# Reading a Mixed Surface: Greasy Strands Beside Polar Loops

How does a small protein hold a surface that is greasy in one place and polar a few residues away? The target is a DUF7352 domain-containing protein from Chryseobacterium, and the sequence shown may be only one domain of it. Its site sets Phe, Leu and Val side chains on strands beside loops rich in Thr, with His, Lys and Asp among them. A binder must cover the greasy part without leaving polar groups unsatisfied, and must respect the charges around it.

Target sequence: MKTIYKYPLKTTDQQTITMHVGAEILKLKDQHGTPCLWVKLDTSNAVGDRTFLTFGTGHVLPENEMDYIGSYHLHNSELVFHVFEIL

Starting binder, a 92-residue minibinder: NGLSAEEVREFSFLAPVDPLSMLFEQILRQASPRLLAKFILYLKAAKREGILSASEADAALRAILRRIEEIREDLTEEELEAIEEAIEEYYQ

The predicted pose of the binder on its target:
């Protein structure tokens, strides 16, 4: 079944989220201080782990290949975080 | 003076962040001095509620105090007072 899931993110260096294989991340959007991934997927597919990294603005990025997912703000936009996926 | 219930919820994102991580350092670098003072008050509340152990809260406090020392020359009198009051409250 093709559908859209929401996955809340923690503000942490690295986190792993289990998703159905082939899941497509549509956007990152924060709601009331909780950053969430909105993901298009097919529930008939097997599951696998995807790994995300979080950096603050100005953080030196690792050399690893990563896809940019998006950013979110906390505390009235005083704090800004950037989320990448490790390939 | 402690944090409001709304502020405790707002700062709960801080509890899972490793105080020795670069992410924690980047959070502190972005935070205003008044927000740093509120983080200290949050650490006391989190320790009291069992969300953080004493050693976890103390490690986070040490990181915050190091950041405060880096910016001490730039603090206003009001900012320093707020920070000092938060530190006093933490050790009560």

The target's strands contribute Thr54 to Gly56, Leu74 and Glu78 to Phe81; its loops contribute Lys10 to Asp13, Thr57 to His59, and His75. The binder meets them with three helices and the loops between. Every structure here is a model, and every verdict on binding is computed rather than measured. Each mutation is tried on the current lead, the best design so far.

## The face of helix 2

Gln26 of the binder, on helix 2, rests against the target's Gly56 and His59. What does the shorter amide of Gln26→Asn do there?

The modelled interface improves, and the mutation joins the current lead. Asn26 keeps both neighbours and adds a side-chain hydrogen bond to the backbone of the target's Thr57. That extra bond is a likely reason, since exposed backbone rewards a polar partner.

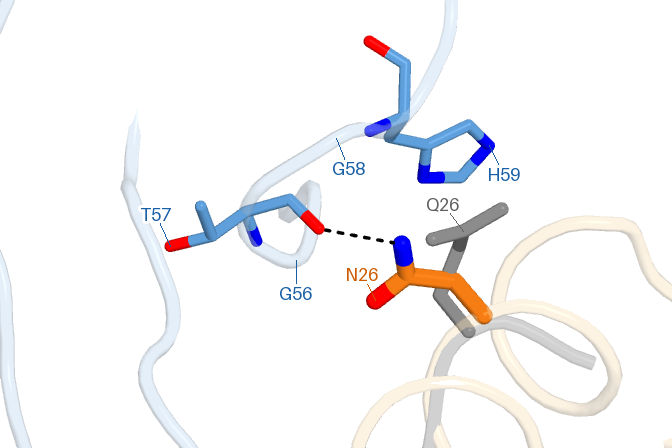
Close-up of Gln26→Asn, with the old side chain in gray, the new one in orange and the target's Gly56, Thr57, Gly58 and His59 in blue. Each close-up shows one of several predicted models, with close polar atoms joined by dashes; the description keeps to bonds found in a majority of the models.

Further along helix 2, the binder's Gln30 lies on the target's Leu79, and its side chain hydrogen-bonds to the backbone of Val80. Can Gln30→Glu, similar in size but negatively charged, take its place?

The modelled interface deteriorates sharply, and the current lead stands. The model no longer places the binder with confidence, so there are no contacts to compare. Charge is the plausible culprit: the target's own acidic Glu78 is close by.

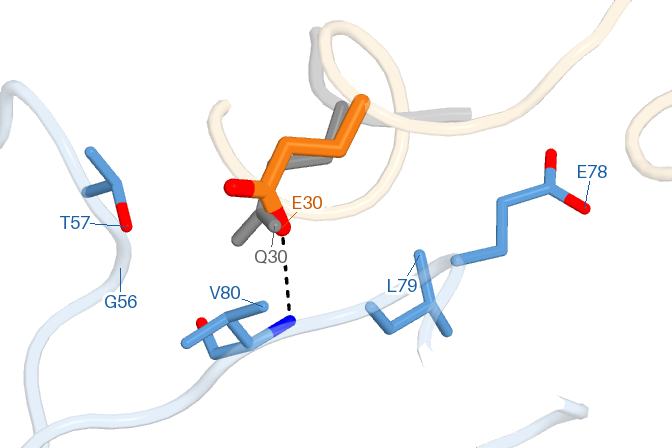
Close-up of Gln30→Glu, with the target's Gly56, Thr57, Glu78, Leu79 and Val80.

## The end of helix 1

The binder's Pro16 sits near the end of helix 1, only brushing the target's Thr11 and Thr12. What follows from Pro16→Asp, which puts a negative charge there?

This time the modelled interface gets better, and Asp16 is carried forward alongside Asn26. The new residue lies against the target's Lys10, and its backbone hydrogen-bonds to Thr12. Opposite charges probably help, as Asp is negative and Lys positive.

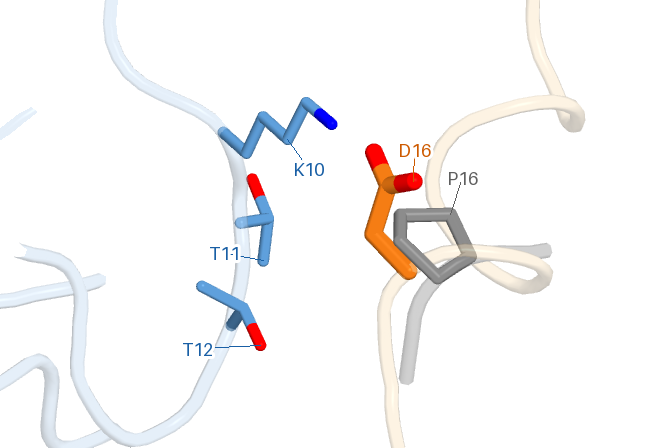
Close-up of Pro16→Asp, with the target's Lys10, Thr11 and Thr12.

## Where helix 2 gives way to a loop

Back at position 30, Gln still covers the target's Leu79 and bonds to the backbone of Val80. What if Gln30→Met trades the amide for a greasy, flexible chain?

The modelled interface holds level, so the current lead keeps its Gln. Met30 gives up the hydrogen bond but spreads over Gly56, Leu79, Val80 and Phe81. Elsewhere, the backbone of the binder's Glu10 gains a hydrogen bond to His75, and Asn26 gains one to the backbone of Gly56. Broader greasy contact seems to offset the lost bond.

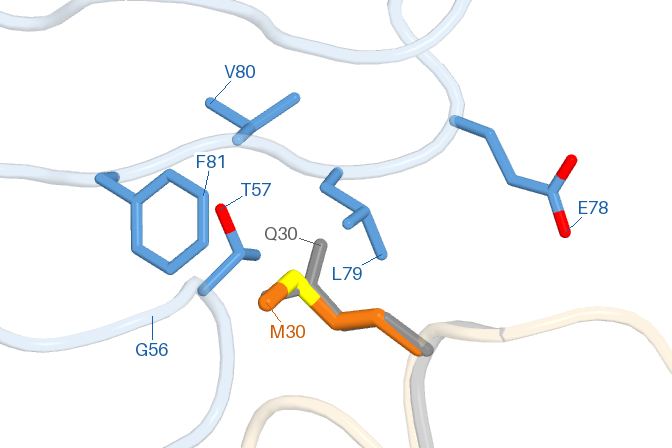
Close-up of Gln30→Met, with the target's Gly56, Thr57, Glu78, Leu79, Val80 and Phe81.

Does the position need reach, or only polarity? Gln30→Ser keeps a polar group on a much shorter side chain, in place of the Gln that touches Leu79 and Val80.

The modelled interface deteriorates, and the lead is unchanged. Ser30 makes only faint contact with the target's Glu78 and Leu79, and Asn26 loses its hold on His59. New contacts appear elsewhere: Glu10's backbone bonds to His75, the binder's Ser21 bonds to Asp13, and Leu23 reaches Thr54. They do not make up the difference, perhaps because Ser is too small to replace Gln.

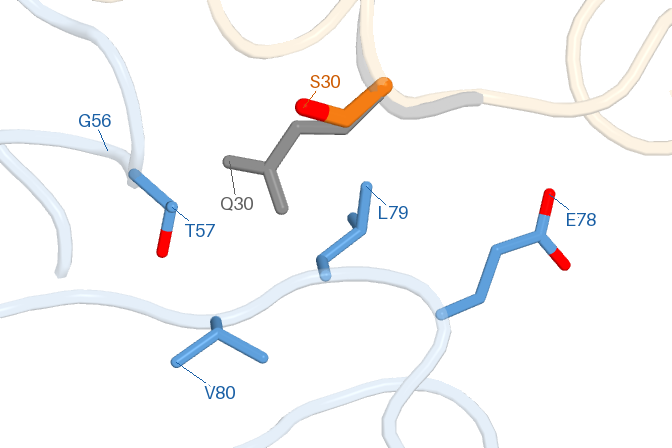
Close-up of Gln30→Ser, with the target's Gly56, Thr57, Glu78, Leu79 and Val80.

Would one more methyl group help? Gln30→Thr is slightly larger than Ser, again replacing the Gln that covers Leu79 and bonds to Val80.

The modelled interface becomes far worse, and Gln30 stays. Thr30 merely grazes the target's Thr57, Glu78 and Leu79, though Ser21 again bonds to Asp13 and Leu23 again meets Thr54. Lost reach fits this result too, but the contacts do not say why Thr fares worse than Ser.

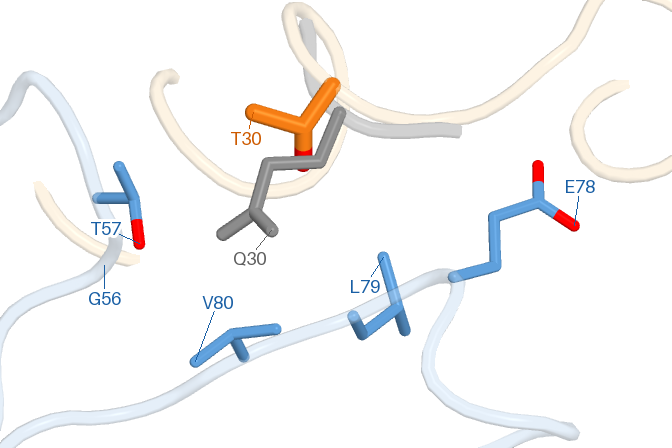
Close-up of Gln30→Thr, with the target's Gly56, Thr57, Glu78, Leu79 and Val80.

In the loop after helix 2, the binder's Ser32 hydrogen-bonds to the target's Glu78 through both its backbone and its side chain. What does Ser32→Phe change?

The modelled interface worsens, and the mutation is dropped. The backbone bond survives and the ring lies against Glu78, but the side-chain bond is gone. A greasy ring is probably a poor substitute for a hydroxyl beside a charged acid.

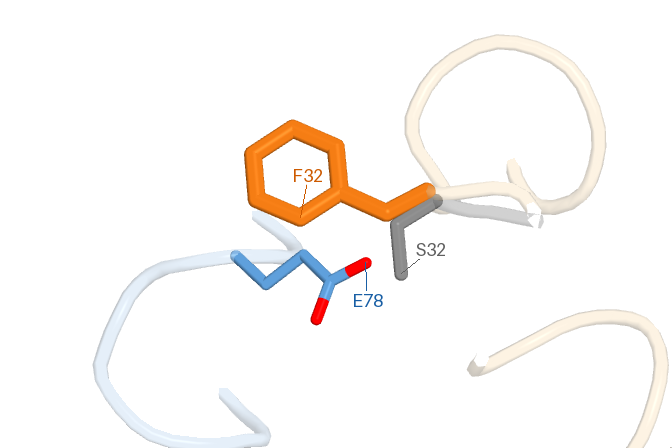
Close-up of Ser32→Phe, with the target's Glu78.

## Helix 2 and the loop before it

In the current lead, the binder's Leu23 nestles among the target's Thr12, Asp13, Phe55 and Phe81. Could Leu23→Lys exploit the acid at Asp13?

The modelled interface deteriorates severely, and Leu23 remains. No trustworthy placement of the binder emerges. A likely explanation is that a charged chain is costly beside two Phe rings, whatever Asp13 might offer.

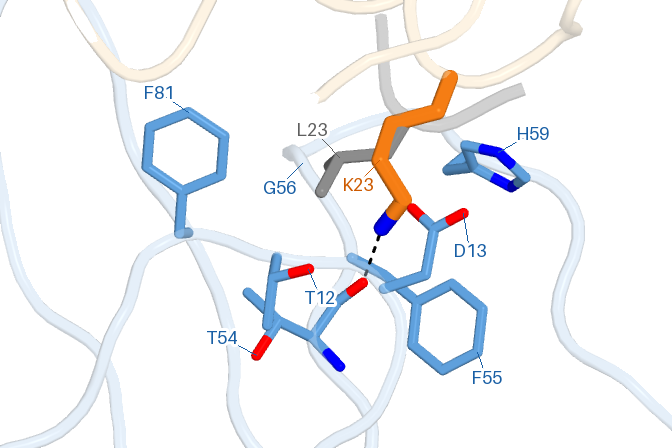
Close-up of Leu23→Lys, with the target's Thr12, Asp13, Thr54, Phe55, Gly56, His59 and Phe81.

If the spot is greasy, does an aromatic ring suit it? Leu23→Tyr replaces the same Leu, with the same four neighbours.

The modelled interface deteriorates again, though less than with Lys, and the lead stands. Tyr23 touches Thr12, Asp13, Thr54 and Phe81 but no longer Phe55. Asp16 loses both Lys10 and its backbone bond to Thr12, and Val17 loses Thr11. Gains at Glu7 and Glu10, which meet His75, and at Asn26, which bonds to the backbone of Gly56, do not compensate. The larger, partly polar ring may simply fit less well than Leu.

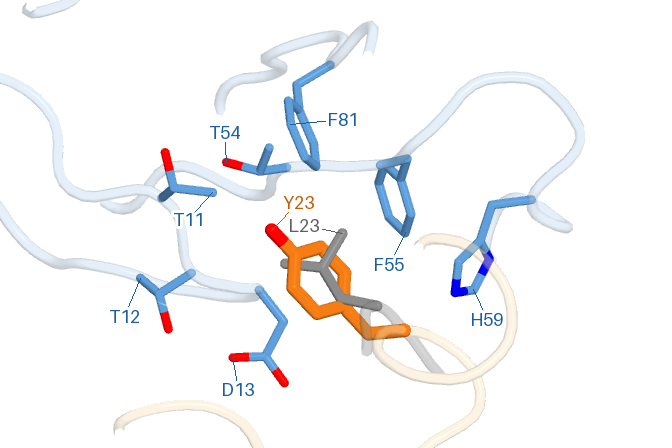
Close-up of Leu23→Tyr, with the target's Thr11, Thr12, Asp13, Thr54, Phe55, His59 and Phe81.

In the loop before helix 2, the binder's Val17 rests on the target's Thr11. What happens with Val17→Gln, which swaps a greasy contact for a polar one?

The modelled interface barely moves, and Val17 is retained. The side chain of Gln17 hydrogen-bonds to the backbone of Thr11, and Glu10's backbone gains a bond to His75. Against that, Asp16 loses its backbone bond to Thr12 and Asn26 its contact with His59. Gains and losses appear to cancel.

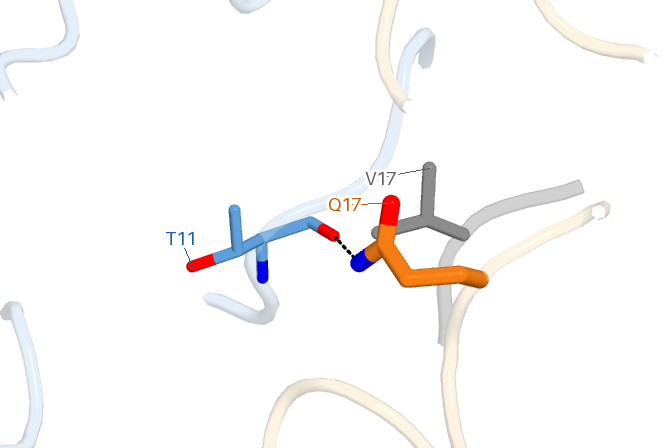
Close-up of Val17→Gln, with the target's Thr11.

Asn26 now touches the target's Gly56 and His59 and bonds to the backbone of Thr57. How much does that bond matter if Asn26→Ile keeps the bulk but drops the amide?

The modelled interface deteriorates, so Asn26 stays. Ile26 still covers Gly56 and His59, and Leu23 gains Thr54, but the bond to Thr57 disappears. Its loss is the simplest explanation.

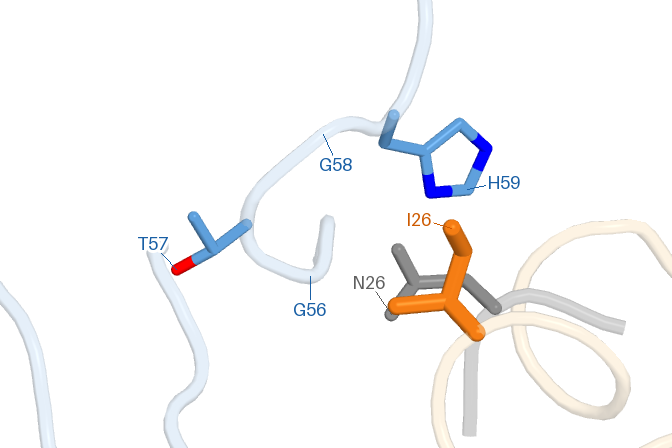
Close-up of Asn26→Ile, with the target's Gly56, Thr57, Gly58 and His59.

The binder's Ile27 presses on the target's Leu79 and Phe81. Is there a place for a bigger, aromatic side chain in Ile27→Tyr?

The modelled interface deteriorates greatly, and the lead keeps Ile27. The prediction gives no reliable pose. Tyr's added size, or its hydroxyl in greasy surroundings, may be to blame.

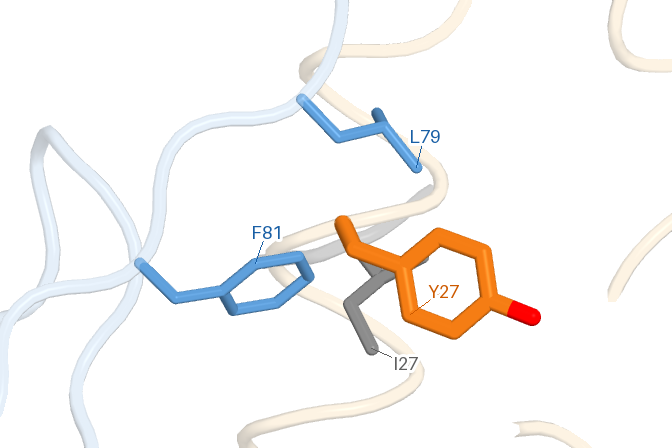
Close-up of Ile27→Tyr, with the target's Leu79 and Phe81.

## Around His75 and Glu78

On helix 3, the binder's Leu35 covers the target's His75, Glu78 and Leu79. With an acid so near, what does Leu35→Arg achieve?

The modelled interface falls far behind the current lead, which is unchanged. Yet Arg35 forms a salt bridge with Glu78 and a hydrogen bond to His75, while Glu10's backbone also bonds to His75. What goes missing is greasy: both Arg35 and Ile27 lose Leu79. That loss may outweigh the new polar contacts, though the contacts alone do not settle it.

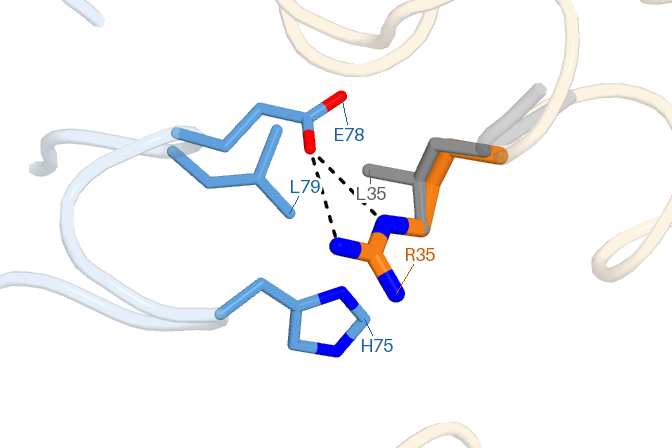
Close-up of Leu35→Arg, with the target's His75, Glu78 and Leu79.

On helix 1, the binder's Phe13 lies against the target's Thr11, Leu74 and Leu79. What does a single added hydroxyl do in Phe13→Tyr?

The modelled interface improves, and Tyr13 enters the lead with Asn26 and Asp16. Tyr13 keeps Thr11 and Leu74, and both touches and hydrogen-bonds to His75. Glu10 also contacts and bonds to His75, while Leu79 is lost by both Tyr13 and Ile27. The ring retains greasy cover while its hydroxyl suits the polar His, which probably explains the gain.

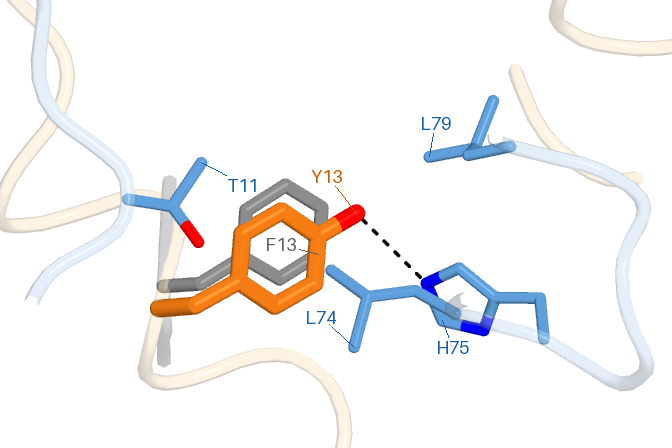
Close-up of Phe13→Tyr, with the target's Thr11, Leu74, His75 and Leu79.

The binder's Ala31, in the loop after helix 2, makes only slight contact with the target's Glu78 and Leu79. Is there room for Ala31→Gln to do more?

The modelled interface deteriorates drastically, and Ala31 stays. The model finds no dependable placement. Size is a reasonable suspect, as Gln is far bulkier than Ala.

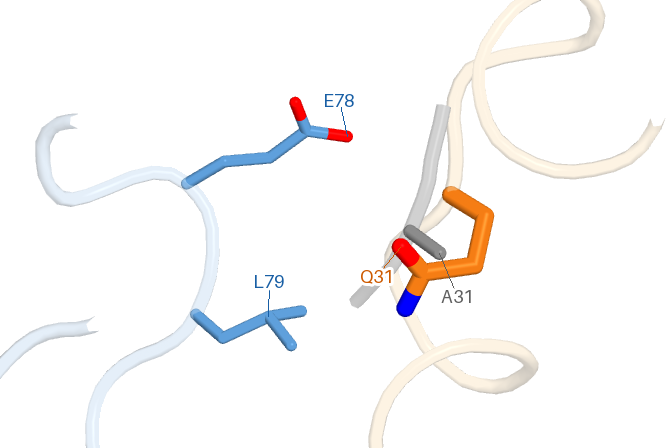
Ala31→Gln laid onto the earlier design's pose, with the target's Glu78 and Leu79.

Leu35 still covers His75, Glu78 and Leu79. What if Leu35→Asp brings in the opposite charge to Arg?

The modelled interface is again much worse, and Leu35 is kept. Asp35 sits near Glu78, negative beside negative, and its greasy cover is gone. Asn26 also loses His59, despite a new bond from Ser21 to Asp13 and a new contact from Leu23 to Thr54. Repulsion, added to the loss of Leu's greasy surface, is a likely cause.

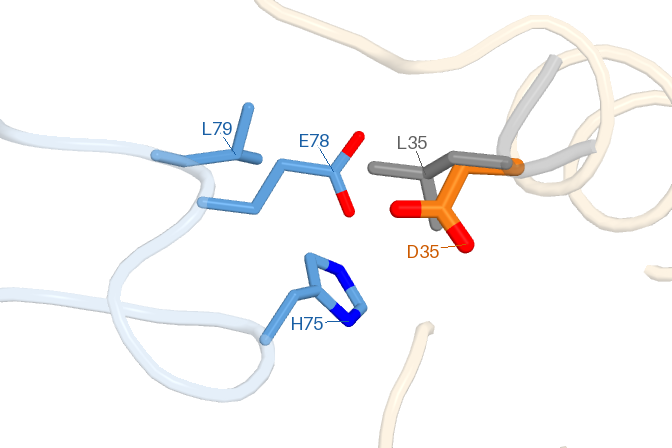
Close-up of Leu35→Asp, with the target's His75, Glu78 and Leu79.

## The assembled interface

The best design is the lead carrying Gln26→Asn, Pro16→Asp and Phe13→Tyr. Its modelled interface is far better than the starting one, and its pose is predicted with confidence.

Final binder: NGLSAEEVREFSYLADVDPLSMLFENILRQASPRLLAKFILYLKAAKREGILSASEADAALRAILRRIEEIREDLTEEELEAIEEAIEEYYQ

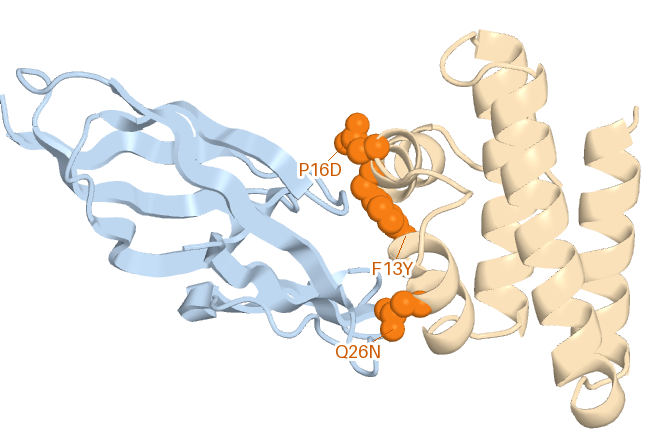
The whole final complex, with the target in pale blue, the binder in pale orange and the side chains that differ from the start as orange spheres.

## What this target wants from a binder

The predictions favor a greasy core with polar contacts placed around it. Leu23, facing Phe55 and Phe81, and Leu35, over His75 and Leu79, should stay greasy: Lys and Tyr fail to match Leu at 23, as do Arg and Asp at 35. Ile27 also looks well suited, though Tyr is the only alternative tried.

Around that core, specific polar groups pay off. Asn26 outdoes both Gln and Ile beside the backbone of Thr57. Tyr13 betters Phe near His75, Asp16 betters Pro near Lys10, and Ser32 suits Glu78 better than Phe does.

Position 30 wants length without negative charge: Gln and Met are predicted to be about equal, while Ser, Thr and Glu lose ground. Position 17 tolerates Val or Gln. Ala31 is best left small, on the evidence of one replacement.

The things to avoid are charge in the greasy core, acids beside Glu78, and bulk where contact is already close. An attractive new bond is no guarantee either, as Arg35 shows. Contacts often shift elsewhere when one residue changes, so these reasons remain inferences, and only experiment can show whether any of these designs binds.